The target is a D-alanyl carrier protein from Clostridia, and the sequence used here may represent a single domain of it. Its binding site combines a hydrophobic helical surface with acidic side chains and neighbouring loops.

Target sequence: MREQIFDILEKICEDDIVRSNPDIDLFESDLMDSLGFAELLADIEDDLGILVAPSEVDRSTFNTPNRIVAYLETRSAS

Starting design, an 81-residue minibinder: KMKLFNALIAIVEHMQDMVKGLNIPARGEILELLEELKQKIEAAKKKGDKAEAKKSHRDFAKKFEAFEPNPALKNVAQIIH

Predicted starting complex, target first:
């Protein structure tokens, strides 16, 4: 799962810093904007089969590669 | 990609729900702008026109800049950016 999520993030952000610094704030660094966020939710559904509604996540808890992985691992483990 | 349009619509609906819960002077004006954005994204979805949906979102983001200094809108502003 972690590798798949990092593949998605690298594709959307067009930068492999998401792997080398997985605690980088994707929004404050301008790697991702609201349109990229919409693509992230869509790709998570397409690739992982997990539907994440925007109301389920706070940008402060979904703003780094590691936080995104942690949330999705929680969803899949339940 | 059809799921992109659905994700954009869901984000607008989430912003609408957040603003409905706020007690701020601009509430009605922001809700009107969000409904307009939702309708434009719905129309773009029917055409399969991603560029139109993205443009509509950017136009909304520019209009919303006037409200961003209000701290009650901090979480909504984070969604737009």
């Amino acid at each position: 799962m972690r590798e798949q999520i990092f593949d998605i993030l690298e594709k959307i952000c067009e930068d492999d810093i998401v792997r080398s610094n997985p605690d980088i704030d994707l929004f404050e660094s301008d790697l991702m904007d609201s349109l990229g966020f919409a693509e992230l939710l869509a790709d998570i559904e397409d690739d992982l089969g997990i539907l994440v509604a925007p109301s389920e996540v706070d940008r402060s808890t979904f703003n780094t590669p590691n936080r995104i992985v942690a949330y999705l691992e929680t969803r899949s483990a339940s | 990609k059809m799921k992109l349009f659905n994700a954009l619509i869901a984000i607008v609906e989430h912003m609408q729900d957040m603003v409905k819960g706020l007690n701020i002077p601009a509430r009605g004006e922001i809700l009107e702008l969000l409904e307009e954005l939702k309708q434009k994204i719905e129309a773009a979805k029917k055409k399969g026109d991603k560029a139109e949906a993205k443009k509509s979102h950017r136009d909304f983001a520019k209009k919303f800049e006037a409200f961003e200094p209000n701290p009650a809108l901090k979480n909504v502003a984070q969604i737009i950016h």

On the target, the site runs along a helical stretch from S34 to D46 and extends to P54, S55 and the loop residue R59. The binder lays helix 1 across the target's A38, A42 and P54, sets helix 3 against L35, and reaches S34 and R59 with the end of helix 4. All structures and binding outcomes here are computational estimates, and none has been measured. Each candidate makes one swap in the parent, the best binder up to that point.

The first candidate, F67Y in helix 3, leaves predicted binding about the same. Neither ring makes lasting contact with the target, so the added hydroxyl has no evident partner there.

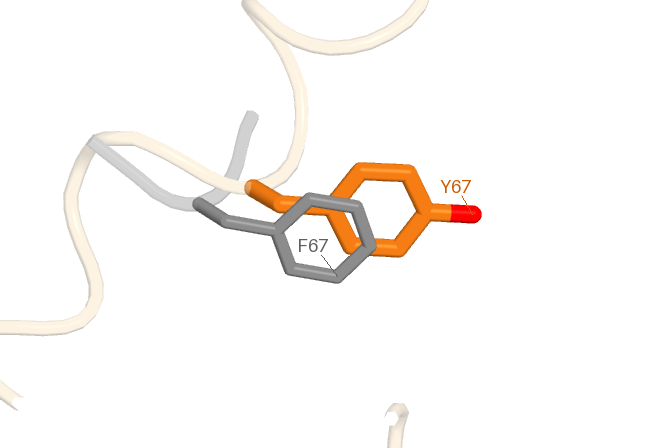
F67Y, with the old side chain gray and the new one orange; target residues, blue in the close-ups, are too distant to appear here. Dashes in these pictures mark polar contacts in a single prediction; the discussion ignores those that don't recur across predictions.

With I11L in helix 1, the modelled interaction is essentially unchanged. Leucine rests against the target's F37, A38 and P54 just as isoleucine does, suggesting that this hydrophobic patch accepts either shape.

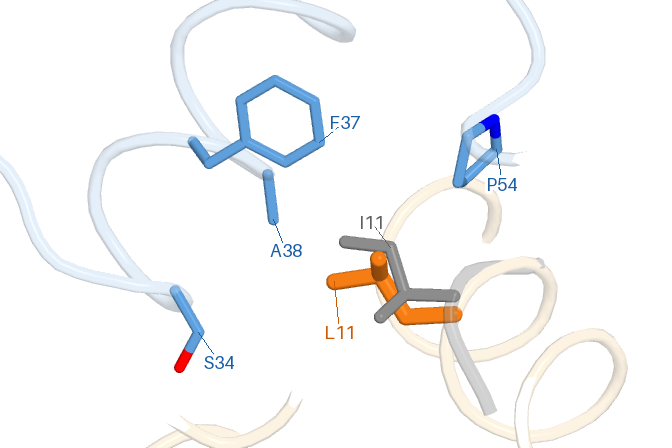
I11L beside target residues S34, F37, A38 and P54.

A10L, also in helix 1, is computed to be neutral. Alanine already touches the target's P54, and the larger leucine finds no further partner.

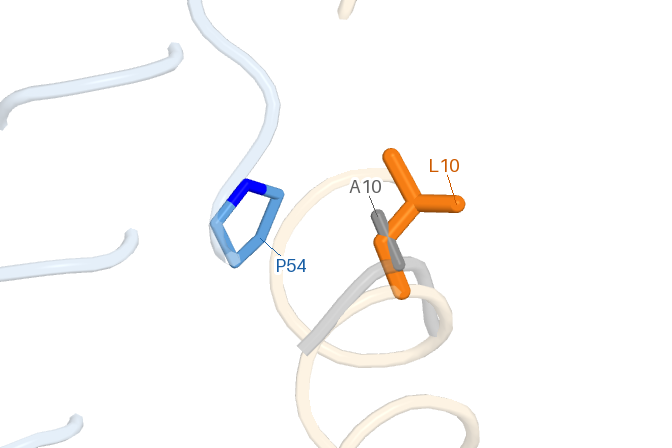
A10L with the target's P54.

H14Y, a turn further along, gives a predicted binder on a par with the parent. Tyrosine lies against the target's P54 and S55 as histidine does, one flat ring standing in for another.

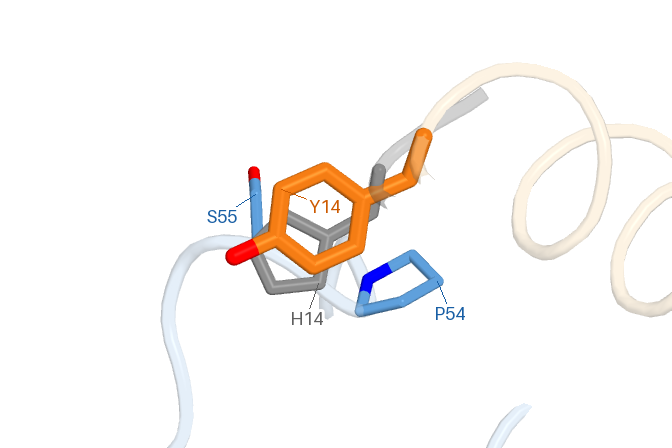
H14Y next to the target's P54 and S55.

At the same position, H14I is predicted to impair binding. Histidine sits against the target's P54 and S55, but the isoleucine candidate cannot be placed reliably, so its contacts are unknown. A side chain that branches close to the backbone may fit here less well than a ring.

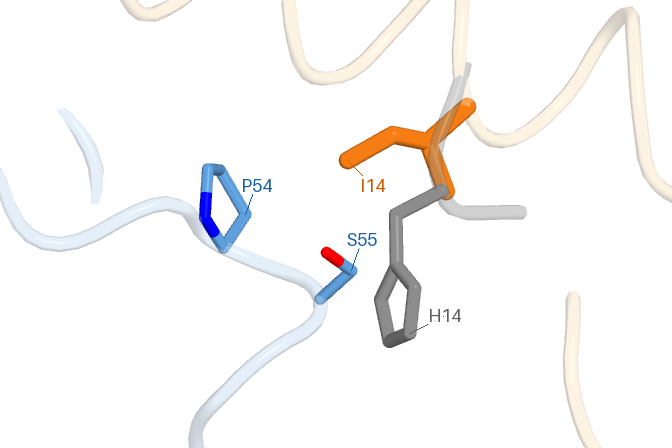
H14I with target residues P54 and S55.

A72E in helix 4 makes no appreciable difference to predicted binding. It adds a negative charge at a position where neither residue steadily engages the target.

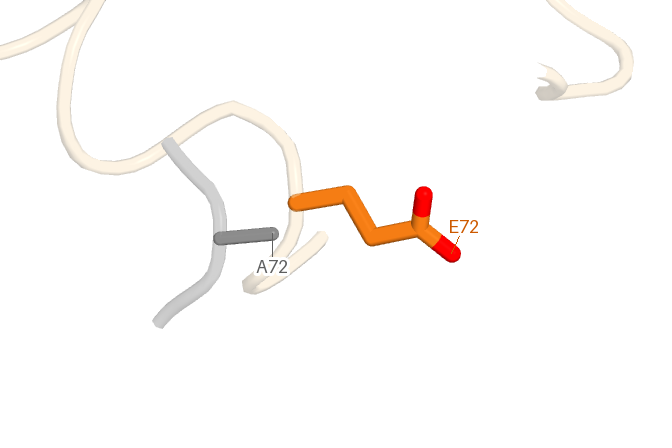
A72E, with no target residue near enough to draw.

The modelled interaction holds steady with Q78Y, later in helix 4. Glutamine's packing against the target's R59 disappears, while a backbone hydrogen bond to R59 survives. The packing therefore seems dispensable in this parent.

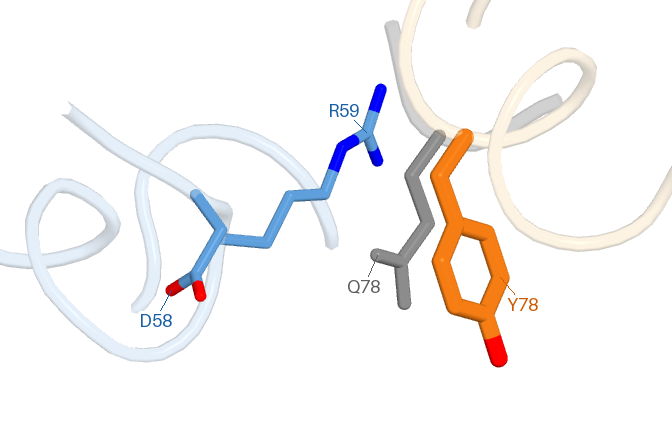
Q78Y near the target's D58 and R59.

K1H, in the binder's N-terminal loop, is about as likely to bind as the parent, by the model. Lysine forms a salt bridge with the target's D43 but also lies near the target's positively charged K11. Histidine only grazes the target's D46, so losing an attraction and a repulsion together may roughly cancel out.

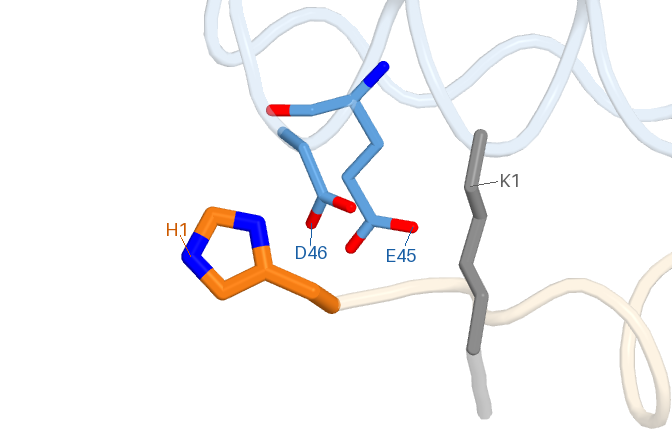
K1H by the target's E45 and D46, with the old binder overlaid on the new pose.

K3N in helix 1 neither improves nor impairs predicted binding. Lysine lies along the target's A42, E45 and D46 and forms a salt bridge with D46. Asparagine keeps the A42 contact and hydrogen-bonds to D46, which may compensate for what is lost.

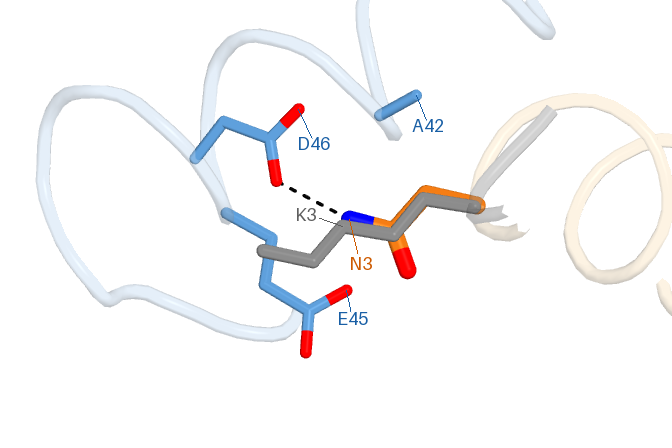
K3N facing target residues A42, E45 and D46.

For Q78K, computed binding stays level. Lysine merely brushes the target's R59, giving up both glutamine's packing and the backbone hydrogen bond. Together with the tyrosine result, this suggests that little depends on the side chain at binder position 78.

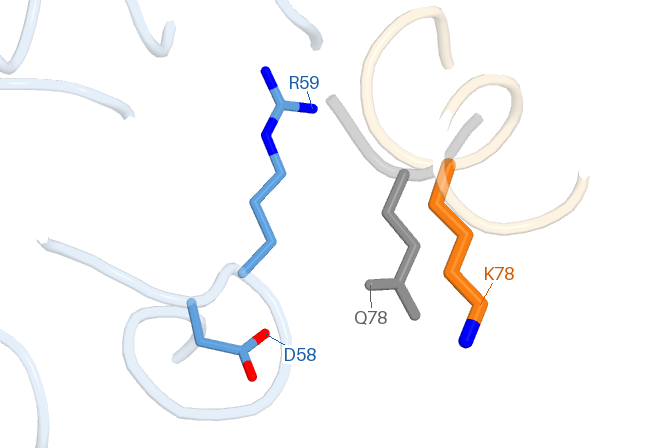
Q78K alongside the target's D58 and R59.

K3A is predicted to improve binding, and this candidate replaces the starting design as the parent. Alanine retains only the contact with the target's A42, shedding those with E45 and D46, salt bridge included. Lost contacts alone do not explain a gain. Plausibly, a small, helix-favoring residue fits neatly against A42, while an exposed salt bridge earns little once the cost of displacing water and restraining a flexible lysine is paid.

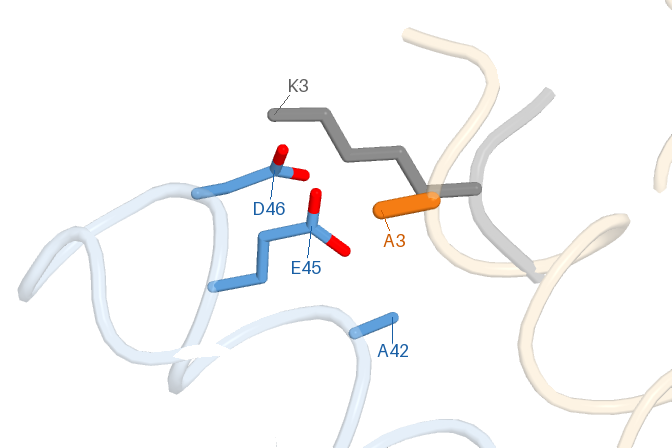
K3A opposite the target's A42, E45 and D46.

On this parent, H14Q has little effect on the modelled interaction. Glutamine makes only glancing contact with the target's P54 and S55, where histidine sits closely. A ring is apparently optional, so isoleucine's poorer prediction may owe more to its branched shape or lack of polarity.

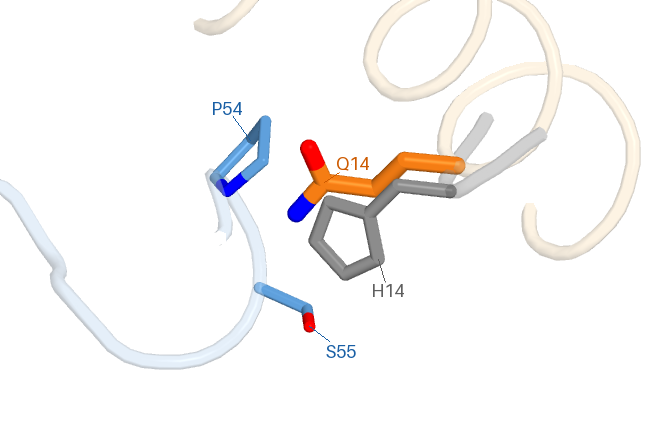
H14Q beside target residues P54 and S55.

H81Y, at the binder's C terminus, yields a comparable predicted binder. In this parent, histidine only skims the target's F27, M32, D33, S34 and R59. Tyrosine is similarly loose and no longer reaches S34, so neither ring appears firmly seated.

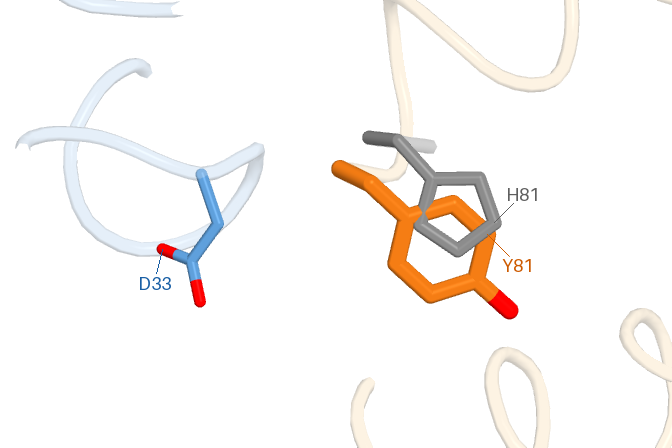
H81Y with the target's D33.

With A3V, the modelled interaction gets much weaker. Where alanine touches just the target's A42, valine also meets L41, E45 and L51, and the pose shifts. The binder's I11 leaves the target's F37, A38 and P54 for S34, while binder L8 gains contact with target L35 and binder I79 gains a backbone hydrogen bond to target S34. The likely reading is that valine's branched bulk pries helix 1 off its hydrophobic seat, a loss the new contacts cannot repay.

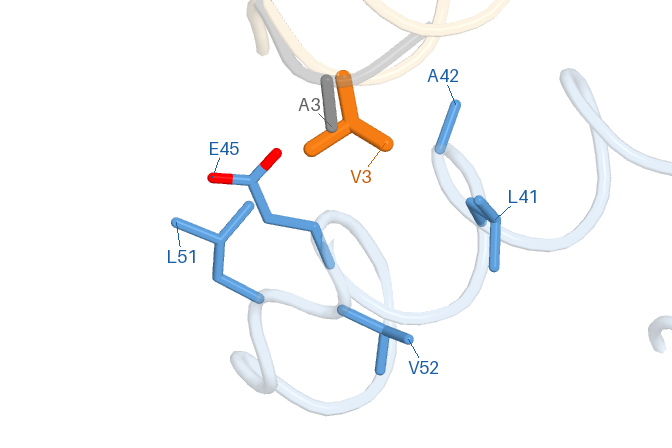
A3V among target residues L41, A42, E45, L51 and V52, with the old binder overlaid on the new pose.

I79Y in helix 4 makes a far better predicted binder and is carried forward alongside K3A. Isoleucine scarcely reaches the target's S34 and R59, whereas tyrosine settles against its F37. Nearby, binder Q78 gains packing against target R59, and binder H81 gains backbone hydrogen bonding to target S34, including a link between the two main chains. The pairing of aromatic rings probably buries hydrophobic surface and steadies the binder's whole C-terminal end.

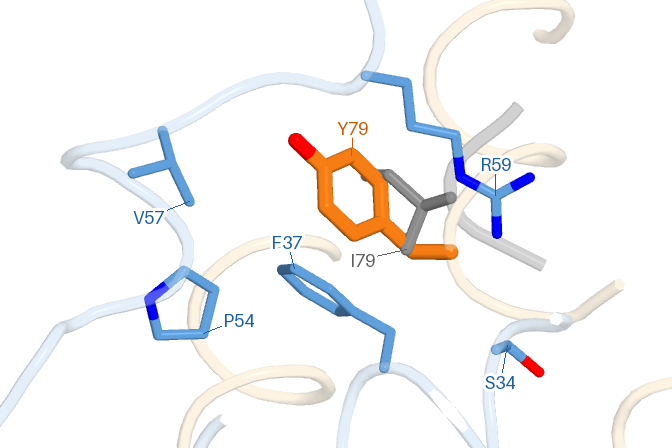
I79Y with target residues S34, F37, P54, V57 and R59.

K54H in the binder's helix 3 is computed to be unfavorable. Both residues touch the target's L35, but only lysine forms the salt bridge to the target's E39 seen in this parent. Histidine is shorter and mostly uncharged at neutral pH, which probably accounts for the decline. The contrast with K3A suggests that a salt bridge's worth depends on its setting.

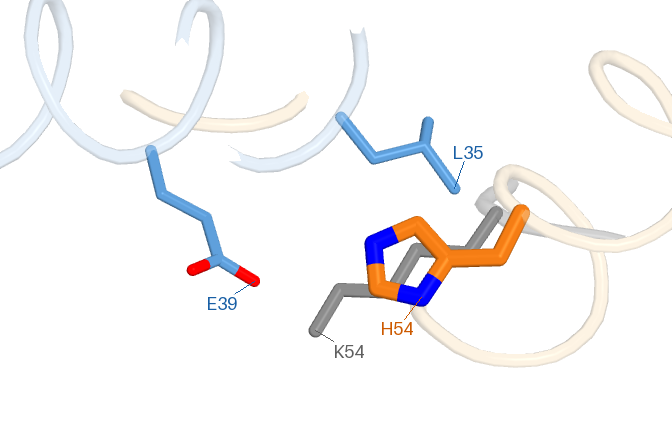
K54H near the target's L35 and E39.

Predicted binding is much the same after L8M in helix 1. Leucine's close contact with the target's A38 gives way to light contact with L35 and A38. Binder H81 also loses part of its backbone hydrogen bonding to target S34, though the link between main chains remains. The interface seems to tolerate this loosening.

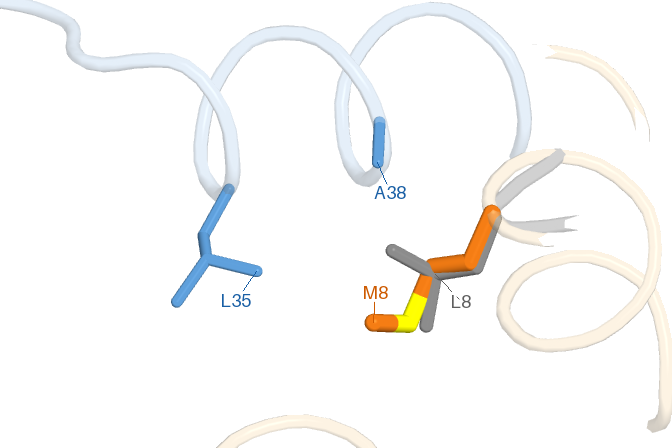
L8M beside the target's L35 and A38.

K1S makes the design more likely to bind, by the model, and joins the swaps in the parent. In the preceding parent, lysine hardly engages the target's D46, while serine forms a hydrogen bond to it. A short side chain with a hydroxyl may secure the end of the chain at less cost in flexibility. Histidine made no such bond, although it was tried on a different parent.

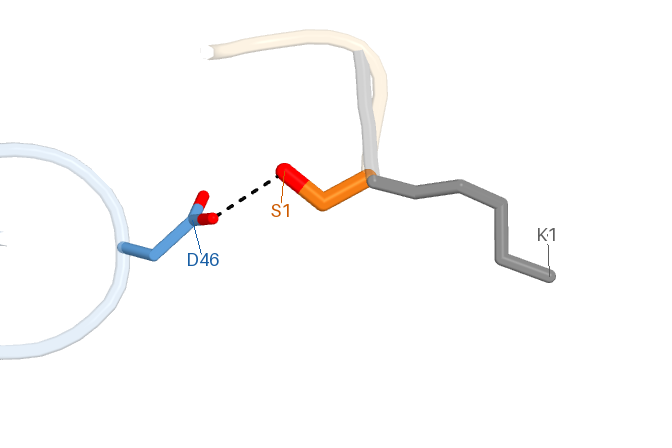
K1S with target residue D46.

I80W in helix 4 is predicted to impair binding severely. The backbone hydrogen bond from this position to the target's S34 is replaced by simple packing, and binder H57 also comes to press against S34. Meanwhile, binder H81 loses its backbone hydrogen bonds to the target's S34 and R59, including the main-chain link. The bulky indole probably displaces the tail from the position those bonds require.

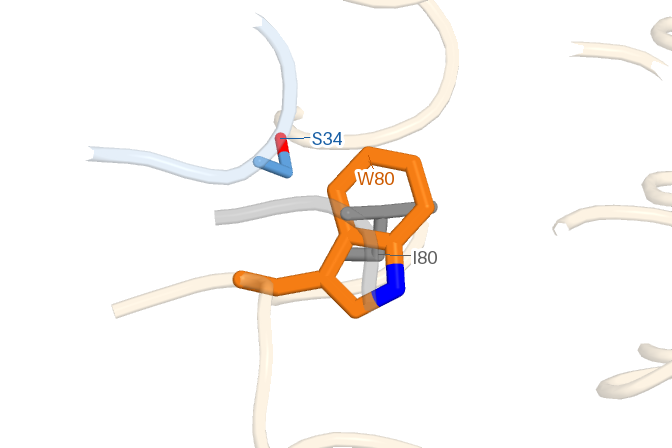
I80W next to the target's S34.

The best design overall carries K1S+K3A+I79Y and is a far better predicted binder than the start, with a confidently modelled interface.

Final sequence: SMALFNALIAIVEHMQDMVKGLNIPARGEILELLEELKQKIEAAKKKGDKAEAKKSHRDFAKKFEAFEPNPALKNVAQYIH

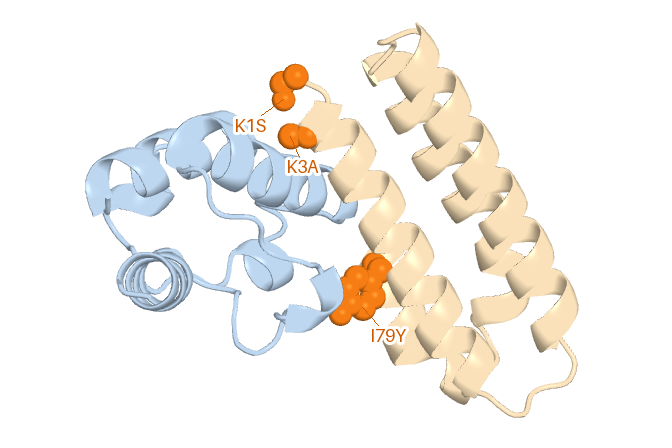
The final complex, with the target pale blue, the binder pale orange and the side chains that differ from the start shown as orange spheres.

For this target, the predictions favor a binder whose helix 1 lies close against the hydrophobic surface. That means alanine at position 3 facing the target's A42, and an aliphatic residue such as isoleucine or leucine at position 11 over the target's F37, A38 and P54, supported by the binder's L4, A7, L8 and A10. Serine at position 1 suits the target's D46, and position 14 accepts histidine, tyrosine or glutamine. In helix 3, the model prefers lysine at position 54, which reaches the target's E39 and joins the binder's H57 and R58 around the target's L35.

The largest predicted gain comes from tyrosine at binder position 79 against the target's F37, with the neighbouring tail making backbone hydrogen bonds to the target's S34 and R59. The predictions argue against valine at binder position 3, isoleucine at 14, histidine at 54 and tryptophan at 80. Added bulk is favored where it finds a partner while leaving helix 1 seated and the tail's hydrogen bonds intact.